The target is a DUF4286 family protein from Bacteroidota.

Target sequence: MEVKESTANEMLYNVTVSIEPSLEPDWLLWMQTIHIPEVLKTQCFSRCVLSKVNGNEPNECTYSILYWAKDQVALNHYFNTYAEELQQQHKLRYDGNFVAFRTTMDLINTILA

Starting antibody Fv, each chain numbered sequentially: VH: QVQLQESGAELVRPGASVKLSCKASGYAFRSYRVNWVKQRPGQGLEWIGNIKAYIGIENYNQKFKDKATLTVDKSSNTAYIQLSSPTSEDSAVYYCTRFDVTEDYWGQGTTLTVSA VL: DIQLTQSPALMSASPGEKVTMTCSASSSVQVLYWYQQKPRSSPKPWIYLTSPLESGVPARFSGSGSGTSYSLTISSMEAEDAATYYCQQFNAYNVTFGGGTKLELK

This is the structural model for those sequences.
Amino acid sequence: MEVKESTANEMLYNVTVSIEPSLEPDWLLWMQTIHIPEVLKTQCFSRCVLSKVNGNEPNECTYSILYWAKDQVALNHYFNTYAEELQQQHKLRYDGNFVAFRTTMDLINTILA
Amino acid sequence: QVQLQESGAELVRPGASVKLSCKASGYAFRSYRVNWVKQRPGQGLEWIGNIKAYIGIENYNQKFKDKATLTVDKSSNTAYIQLSSPTSEDSAVYYCTRFDVTEDYWGQGTTLTVSA
Amino acid sequence: DIQLTQSPALMSASPGEKVTMTCSASSSVQVLYWYQQKPRSSPKPWIYLTSPLESGVPARFSGSGSGTSYSLTISSMEAEDAATYYCQQFNAYNVTFGGGTKLELK
């Protein structure tokens, strides 16, 4: 497998959300129409991948929202300037009906087939 | 109850800058974008742009980027649109709106007339 | 940007006739919104999320579609249905309206 050189400073920001099953259709539409575009409009991230986590439970509604930041500076700017307000907007809408877990990661490498 | 109350009708001369307002009540003003929509007599609806109070990021339809300036006053829950150098092409009804995936709200519209 | 093209631009229908108008998107959208507007009035939300009717909208109205193709149907035309109908889609930073379909009573 050839290792392709990537931008050495890229950061990943992942949000794992479990949403109450009855709210899943509303939450998915709002995330794709409003919230994720709002996060991207801050220009702290270059892309977002939204994925449903496959689990053993038929009613499990867990998602990964993975963002790419150019570097640590961009990621810090997001957290210092935008994150609290954007997280509050999500909380205001879905409080009591979701659990979120947040992880930041250093991008080590992207290896292409 | 959600309300968007727009300012009253305006009659202006060409070139005289004008600022229209939209006062919001009944919801968390900082959490939603206020949109502005233009409709000329007998014509369709044109989106001008939107703005959100806390984030401070405006979006404009490219057509209106040099014509319209959107601002907010957080202390009064009021959004504004300022039109630079008005011409007869700017004579229209201007609506403020709040769009959401399950509900939206419209102001009553402000008629702007730019006398030729 | 997504463009919405409504068809026809103008149509007439007699009382009791079935009316169908369309809205085509230049690329796929998830849901579509419809507004009714009468002269001297602001647009009224009419159909949201493609098919559910806004409060107070008569049951003779329906919305359907997916992807790039959507329609508004009136099962039996009434005089009060004469109006202009606009389709719309949006996200946080872009809003698009169709050009409108003017429906007249024949």

All structures and binding outcomes here are computed predictions, not measurements.

## Round 1

The substitutions are heavy S31→M and T102→V, with light F90→I and Y93→H. Heavy S31 grazes target Q89 and L92, and heavy T102 grazes target D26 and R93. Light F90 rests on target T33 and I34, light Y93 on target P37 and K41.

With these, the binder is predicted to bind far less avidly. No reliable pose emerges, so the cause is unclear. The starting Fv remains the working design.

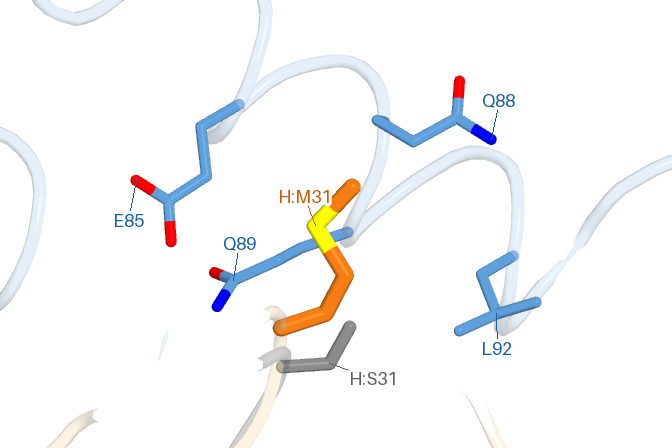
Heavy S31→M near target E85, Q88, Q89 and L92, with the old side chain gray, the new orange and the target blue. Each close-up shows one of several predicted models, with close polar atoms joined by dashes; only those that persist from model to model count as bonds in the text.

## Round 2

Heavy D100→M replaces the salt-bridge partner of target R93. Light F90→T and N91→H change two residues lying against target T33, the first also against I34.

Predicted binding deteriorates sharply. The Fv cannot be placed with confidence, perhaps because a charge pair and an aromatic contact go together.

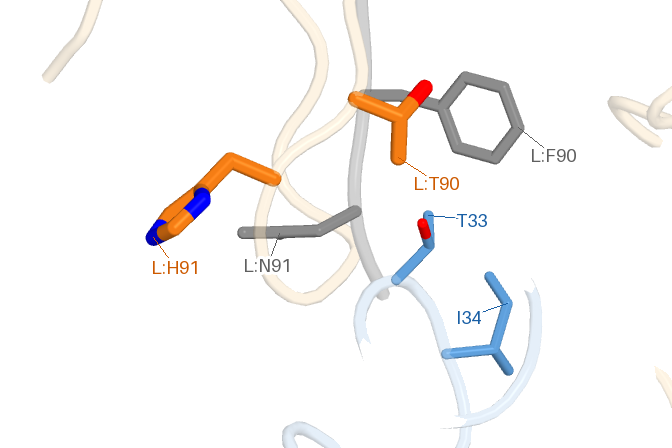
Light N91→H and F90→T, overlaid on the earlier pose by target T33 and I34.

## Round 3

This round combines heavy I55→F and T102→V with light N91→L. Heavy I55 contacts target E85 and L86, heavy T102 skims target D26 and R93, and light N91 meets target T33.

I'd call the set a predicted loser for binding. Heavy F55 adds target Y82, but heavy I57 loses target T42, and heavy V101 trades target T33 for I34. These mixed shifts single out no culprit.

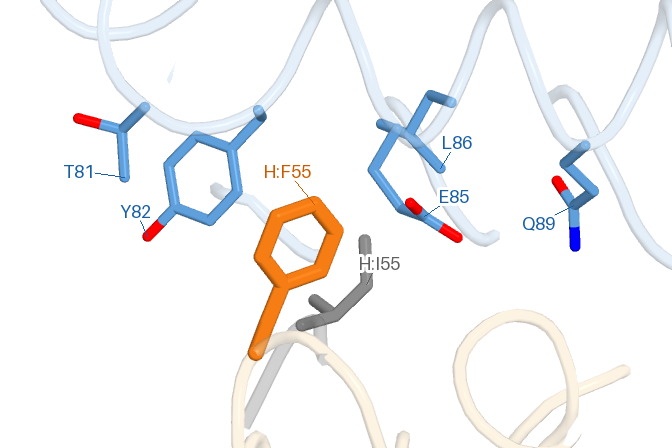
Heavy I55→F among target T81, Y82, E85, L86 and Q89.

## Round 4

The heavy chain takes S31→F, K52→H, E58→T and V101→I. S31 grazes target Q89 and L92, while K52 forms a salt bridge with target E38 and a hydrogen bond with Q89. E58 has no steady contact, and V101 sits on target L29, W30 and T33.

Versus the working design, predicted binding: better. All four are carried forward. Heavy F31 spreads across target E85, Q88, Q89 and L92, with a backbone hydrogen bond to Q89, and heavy I101 extends to target D26. Heavy H52 gives up the salt bridge, and heavy T58 only brushes target K41. The added packing probably outweighs the lost charge pair, though no substitution is isolated.

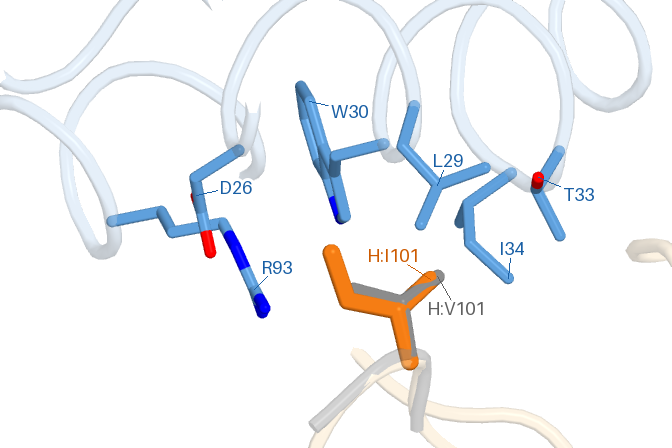
Heavy V101→I among target D26, L29, W30, T33, I34 and R93.

## Round 5

Heavy R30→I and Y32→I accompany light A92→K and Y93→F. Heavy R30 pairs with target E85, and heavy Y32 skims target R93. Light A92 hydrogen-bonds backbone to backbone with target T33 and nestles against I34 and E38. Light Y93 lies on target P37.

The modelled binder may well bind far less avidly. It has no dependable pose; a lost salt bridge and crowding at light 92 are both plausible causes.

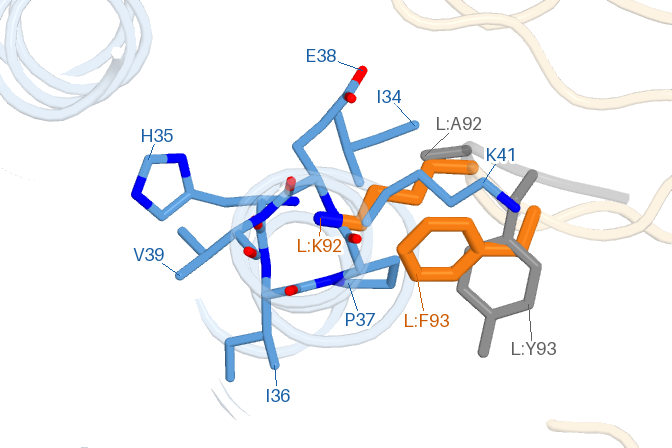
Light A92→K and Y93→F, overlaid on the earlier pose by target I34 through V39 and K41.

## Round 6

Heavy D100→N neutralizes the partner of target R93. Light F90→K and A92→Y alter residues that both contact target T33 and I34.

Computed binding falls steeply, leaving no credible pose. Removing the acid, putting a charge on a packing surface or enlarging the alanine could each be responsible.

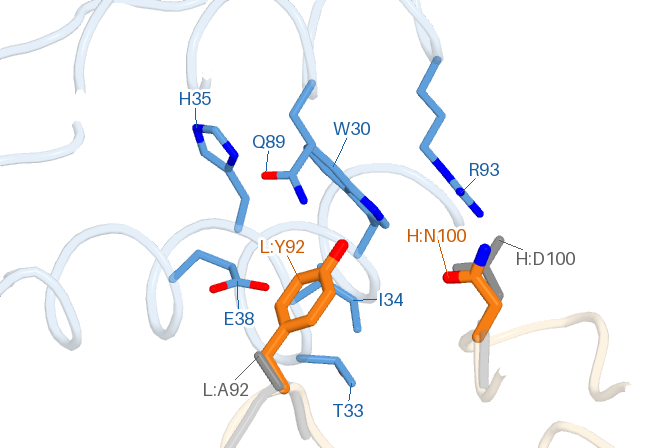
Light A92→Y and heavy D100→N, overlaid on the earlier pose near target T33, I34, E38 and R93.

## Round 7

The heavy substitutions are R30→F, R33→Y and I101→L. The arginines form salt bridges with target E85 and E38 respectively, and the isoleucine covers target D26, L29, W30 and T33.

I'd call this a predicted loser by a wide margin. The pose is uncertain, but neither aromatic ring can supply the positive charge that likely suits those two glutamates.

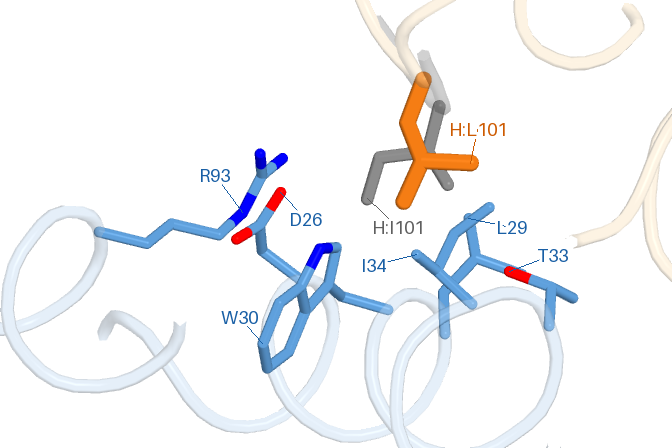
Heavy I101→L near target D26, L29, W30 and T33.

## Round 8

Light A92→R stands alone. The alanine's methyl sits against target I34 and E38, beside its backbone bond to target T33.

Versus the working design, predicted binding: far worse, with no trustworthy pose. Arginine could in principle pair with target E38, but backbones this close probably leave no room for it. The same may apply to the earlier lysine and tyrosine.

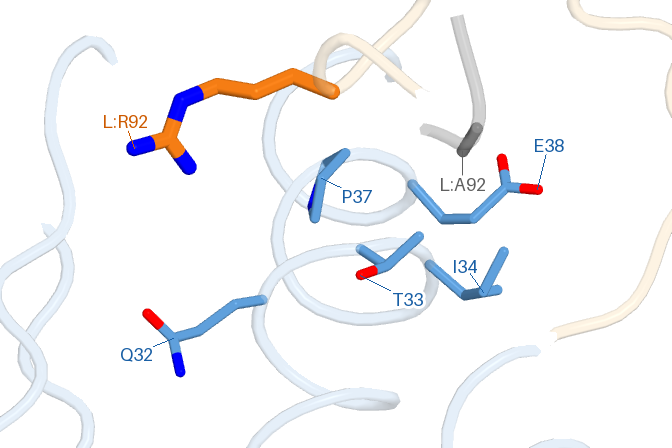
Light A92→R, overlaid on the earlier pose by target T33, I34, P37 and E38.

## Round 9

The heavy chain takes R30→K, Y32→S, I57→D and D100→W. R30 and D100 pair with target E85 and R93 respectively. Y32 skims target R93, and I57 leans on target K41, T42 and Y82.

The binder is expected to bind far less avidly. It adopts a different pose, with heavy W100 against target Y82, E85 and L86 and hydrogen-bonded to E38. Both replaced salt bridges vanish and heavy D57 has no steady contact, losses the tryptophan apparently cannot repay.

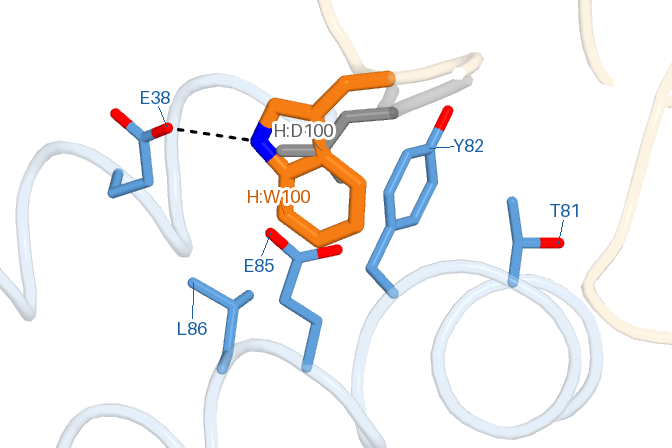
Heavy D100→W near target E38, Y82, E85 and L86, with the old binder overlaid on the new pose.

## Round 10

Heavy Y32→M and Y54→L join light L49→V. Heavy Y54 rests on target E85, while heavy Y32 and light L49 just reach target R93 and L29 respectively.

Modelled binding deteriorates greatly. Heavy L54 keeps target E85 and light V49 settles on target L29, but heavy M32 disengages. Heavy F31 loses target E85 and its hydrogen bond to Q89. Heavy R98 now lies near target R93, so repulsion may contribute.

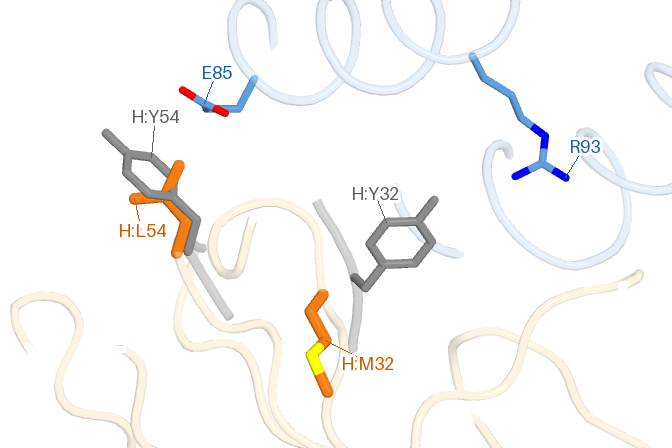
Heavy Y54→L and Y32→M with target E85 and R93.

## Round 11

Heavy N59→G and T102→G come with light L49→Y. Heavy N59 lies against target K41 and hydrogen-bonds to it. Heavy T102 grazes target D26 and R93, and light L49 grazes target L29.

I'd call these big losers for predicted binding. Light Y49 engages target L29, but light Q30 lets go of it, and the bond to target K41 disappears. The glycines may also loosen their loops.

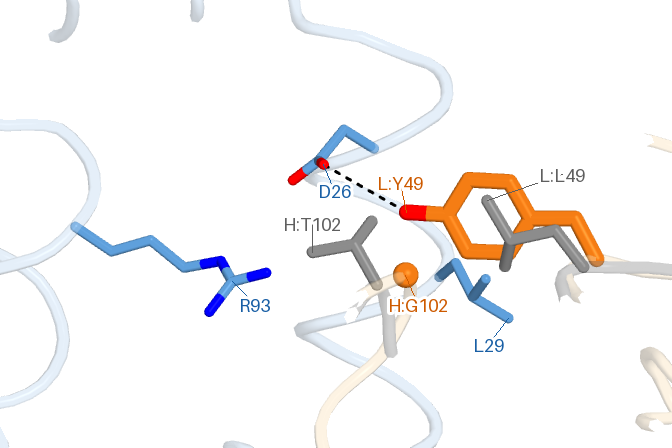
Light L49→Y and heavy T102→G with target D26, L29 and R93.

## Round 12

Heavy Y32→W and Y54→F accompany light L49→F. The old residues respectively skim target R93, rest on E85 and brush L29.

Versus the working design, predicted binding: far worse. The heavy replacements keep their contacts and light F49 presses on target L29, yet heavy I101 and light F90 both lose target T33. That may matter, though it hardly explains so large a drop.

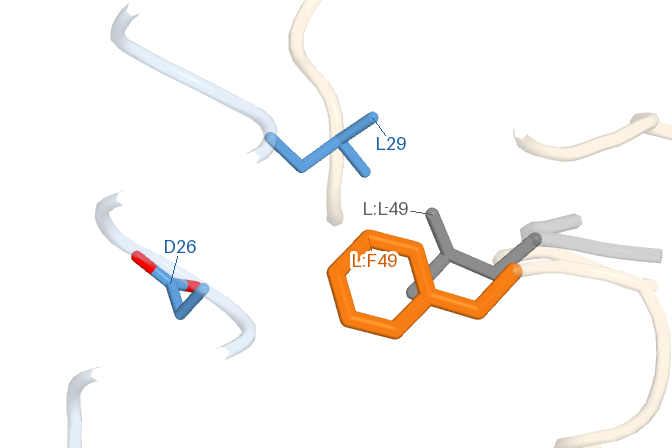
Light L49→F beside target D26 and L29.

## Round 13

Heavy A28→V, Y54→L and I55→L join light A92→G. Heavy A28 grazes target L92, heavy Y54 meets target E85, and heavy I55 covers target Y82, E85 and L86. Light A92 fits against target T33, I34 and E38.

The modelled binder may well hold the target far more weakly. Light G92 keeps the backbone bond but loses the methyl's packing, and heavy L55 loses target E85. Heavy F31, heavy I101 and light Q30 also shed contacts, suggesting a generally looser fit.

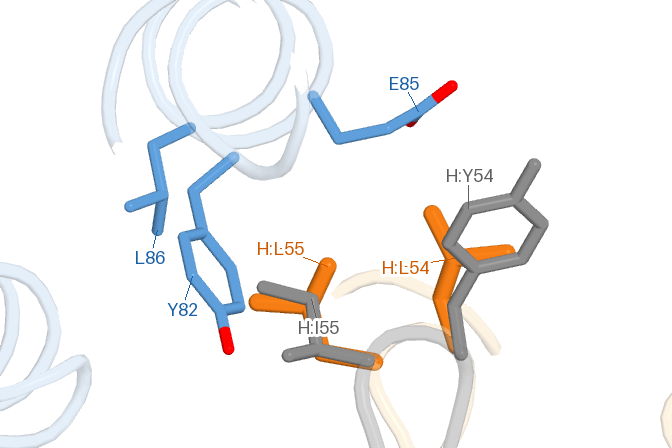
Heavy I55→L and Y54→L with target Y82, E85 and L86.

## Round 14

Heavy R30→M replaces the partner of target E85. Light F90→I and A92→T change residues seated on target T33 and I34.

Predicted binding deteriorates. Light T92 keeps the backbone bond, adds a hydrogen bond to the target I34 backbone and reaches P37. However, heavy M30 and light I90 make only glancing contact, and heavy I101 loses target D26 and T33. These losses seem to outweigh the gains, including new packing by heavy Y32 and H52.

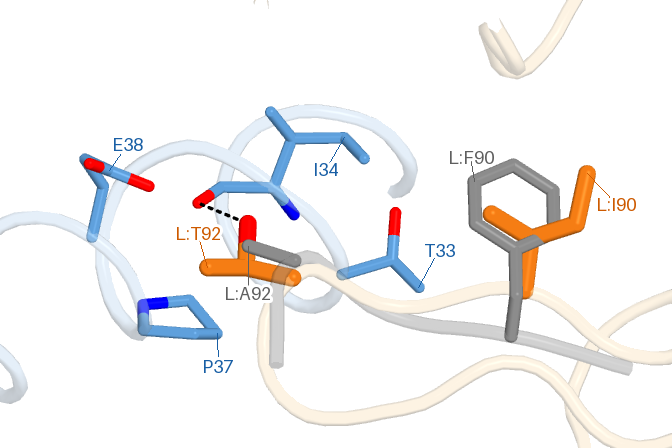
Light A92→T and F90→I with target T33, I34, P37 and E38.

## Round 15

Heavy I55→F is the only substitution. The isoleucine lies across target Y82, E85 and L86.

I'd call it a predicted winner for binding, and it enters the working design. Phenylalanine touches the same residues, so its broad ring presumably fills this patch more snugly. Its showing in round 3 likely reflects the accompanying substitutions or the earlier background.

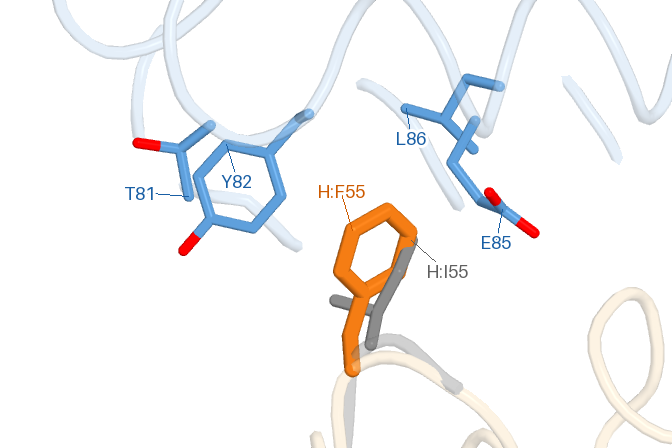
Heavy I55→F beside target T81, Y82, E85 and L86.

## Round 16

Heavy R30→N, R33→Y and D100→R replace the salt-bridge partners of target E85, E38 and R93 respectively.

Versus the working design, predicted binding: far worse. No convincing pose remains, probably because both glutamates lose their countercharges and target R93 would face another arginine.

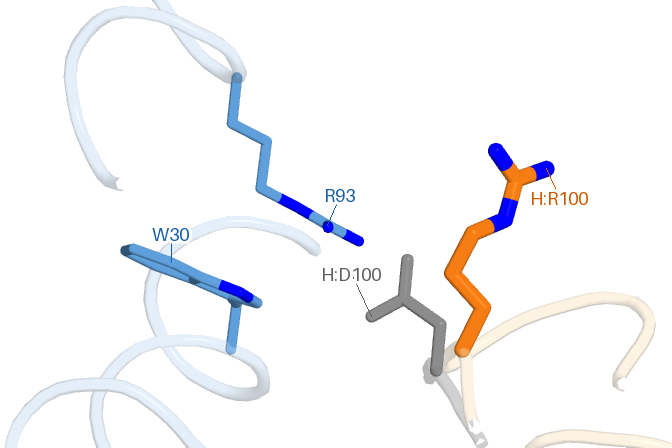
Heavy D100→R, overlaid on the earlier pose by target W30 and R93.

## Round 17

Heavy A28→I comes with light Q30→L and Y93→L. Heavy A28 grazes target L92, and light Q30 rests on target L29. Light Y93 lies against target P37 and K41, hydrogen-bonding to the P37 backbone.

With these, the binder is predicted to bind more avidly, and all three are kept. Light L30 covers target L29 and Q32, while light L93 retains the packing without the hydrogen bond. Heavy I28 has no steady contact, but heavy R30 adds packing against target E85. Better nonpolar fit is a plausible reason, though credit cannot be divided.

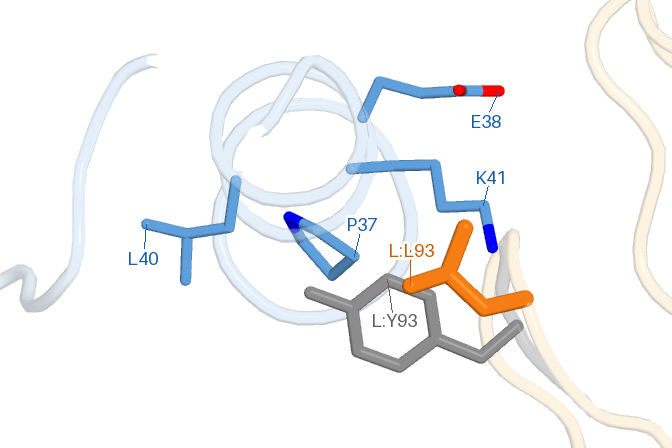
Light Y93→L beside target P37, E38, L40 and K41.

## Final design

The best design carries heavy A28→I, S31→F, K52→H, I55→F, E58→T and V101→I, plus light Q30→L and Y93→L. It is predicted to bind far better than the start, with a confidently modelled interface.

Final sequence: VH: QVQLQESGAELVRPGASVKLSCKASGYIFRFYRVNWVKQRPGQGLEWIGNIHAYFGITNYNQKFKDKATLTVDKSSNTAYIQLSSPTSEDSAVYYCTRFDITEDYWGQGTTLTVSA VL: DIQLTQSPALMSASPGEKVTMTCSASSSVLVLYWYQQKPRSSPKPWIYLTSPLESGVPARFSGSGSGTSYSLTISSMEAEDAATYYCQQFNALNVTFGGGTKLELK

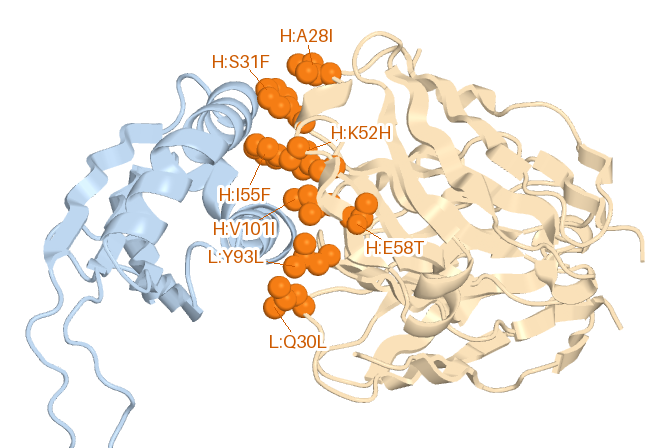
The final complex, with the target pale blue, the binder pale orange and side chains changed from the start as orange spheres.

The predictions favor nonpolar packing on the target's helices, anchored by charge pairs: heavy R30 with target E85, heavy R33 with target E38, and heavy D100 with target R93. Phenylalanine suits heavy 55, against target Y82 and L86, and is the only gain shown in isolation. Grouped substitutions support an aromatic at heavy 31, isoleucine at heavy 101 and leucines at light 30 and 93.

Near target T33 and I34, the predictions favor keeping light F90 and a small alanine at light 92. They argue against long or bulky side chains at light 92 and against removing the three charge pairs, although those were only changed alongside other positions. Sets that alter heavy Y32, heavy Y54 or light L49 also fare badly, even when they add a local contact.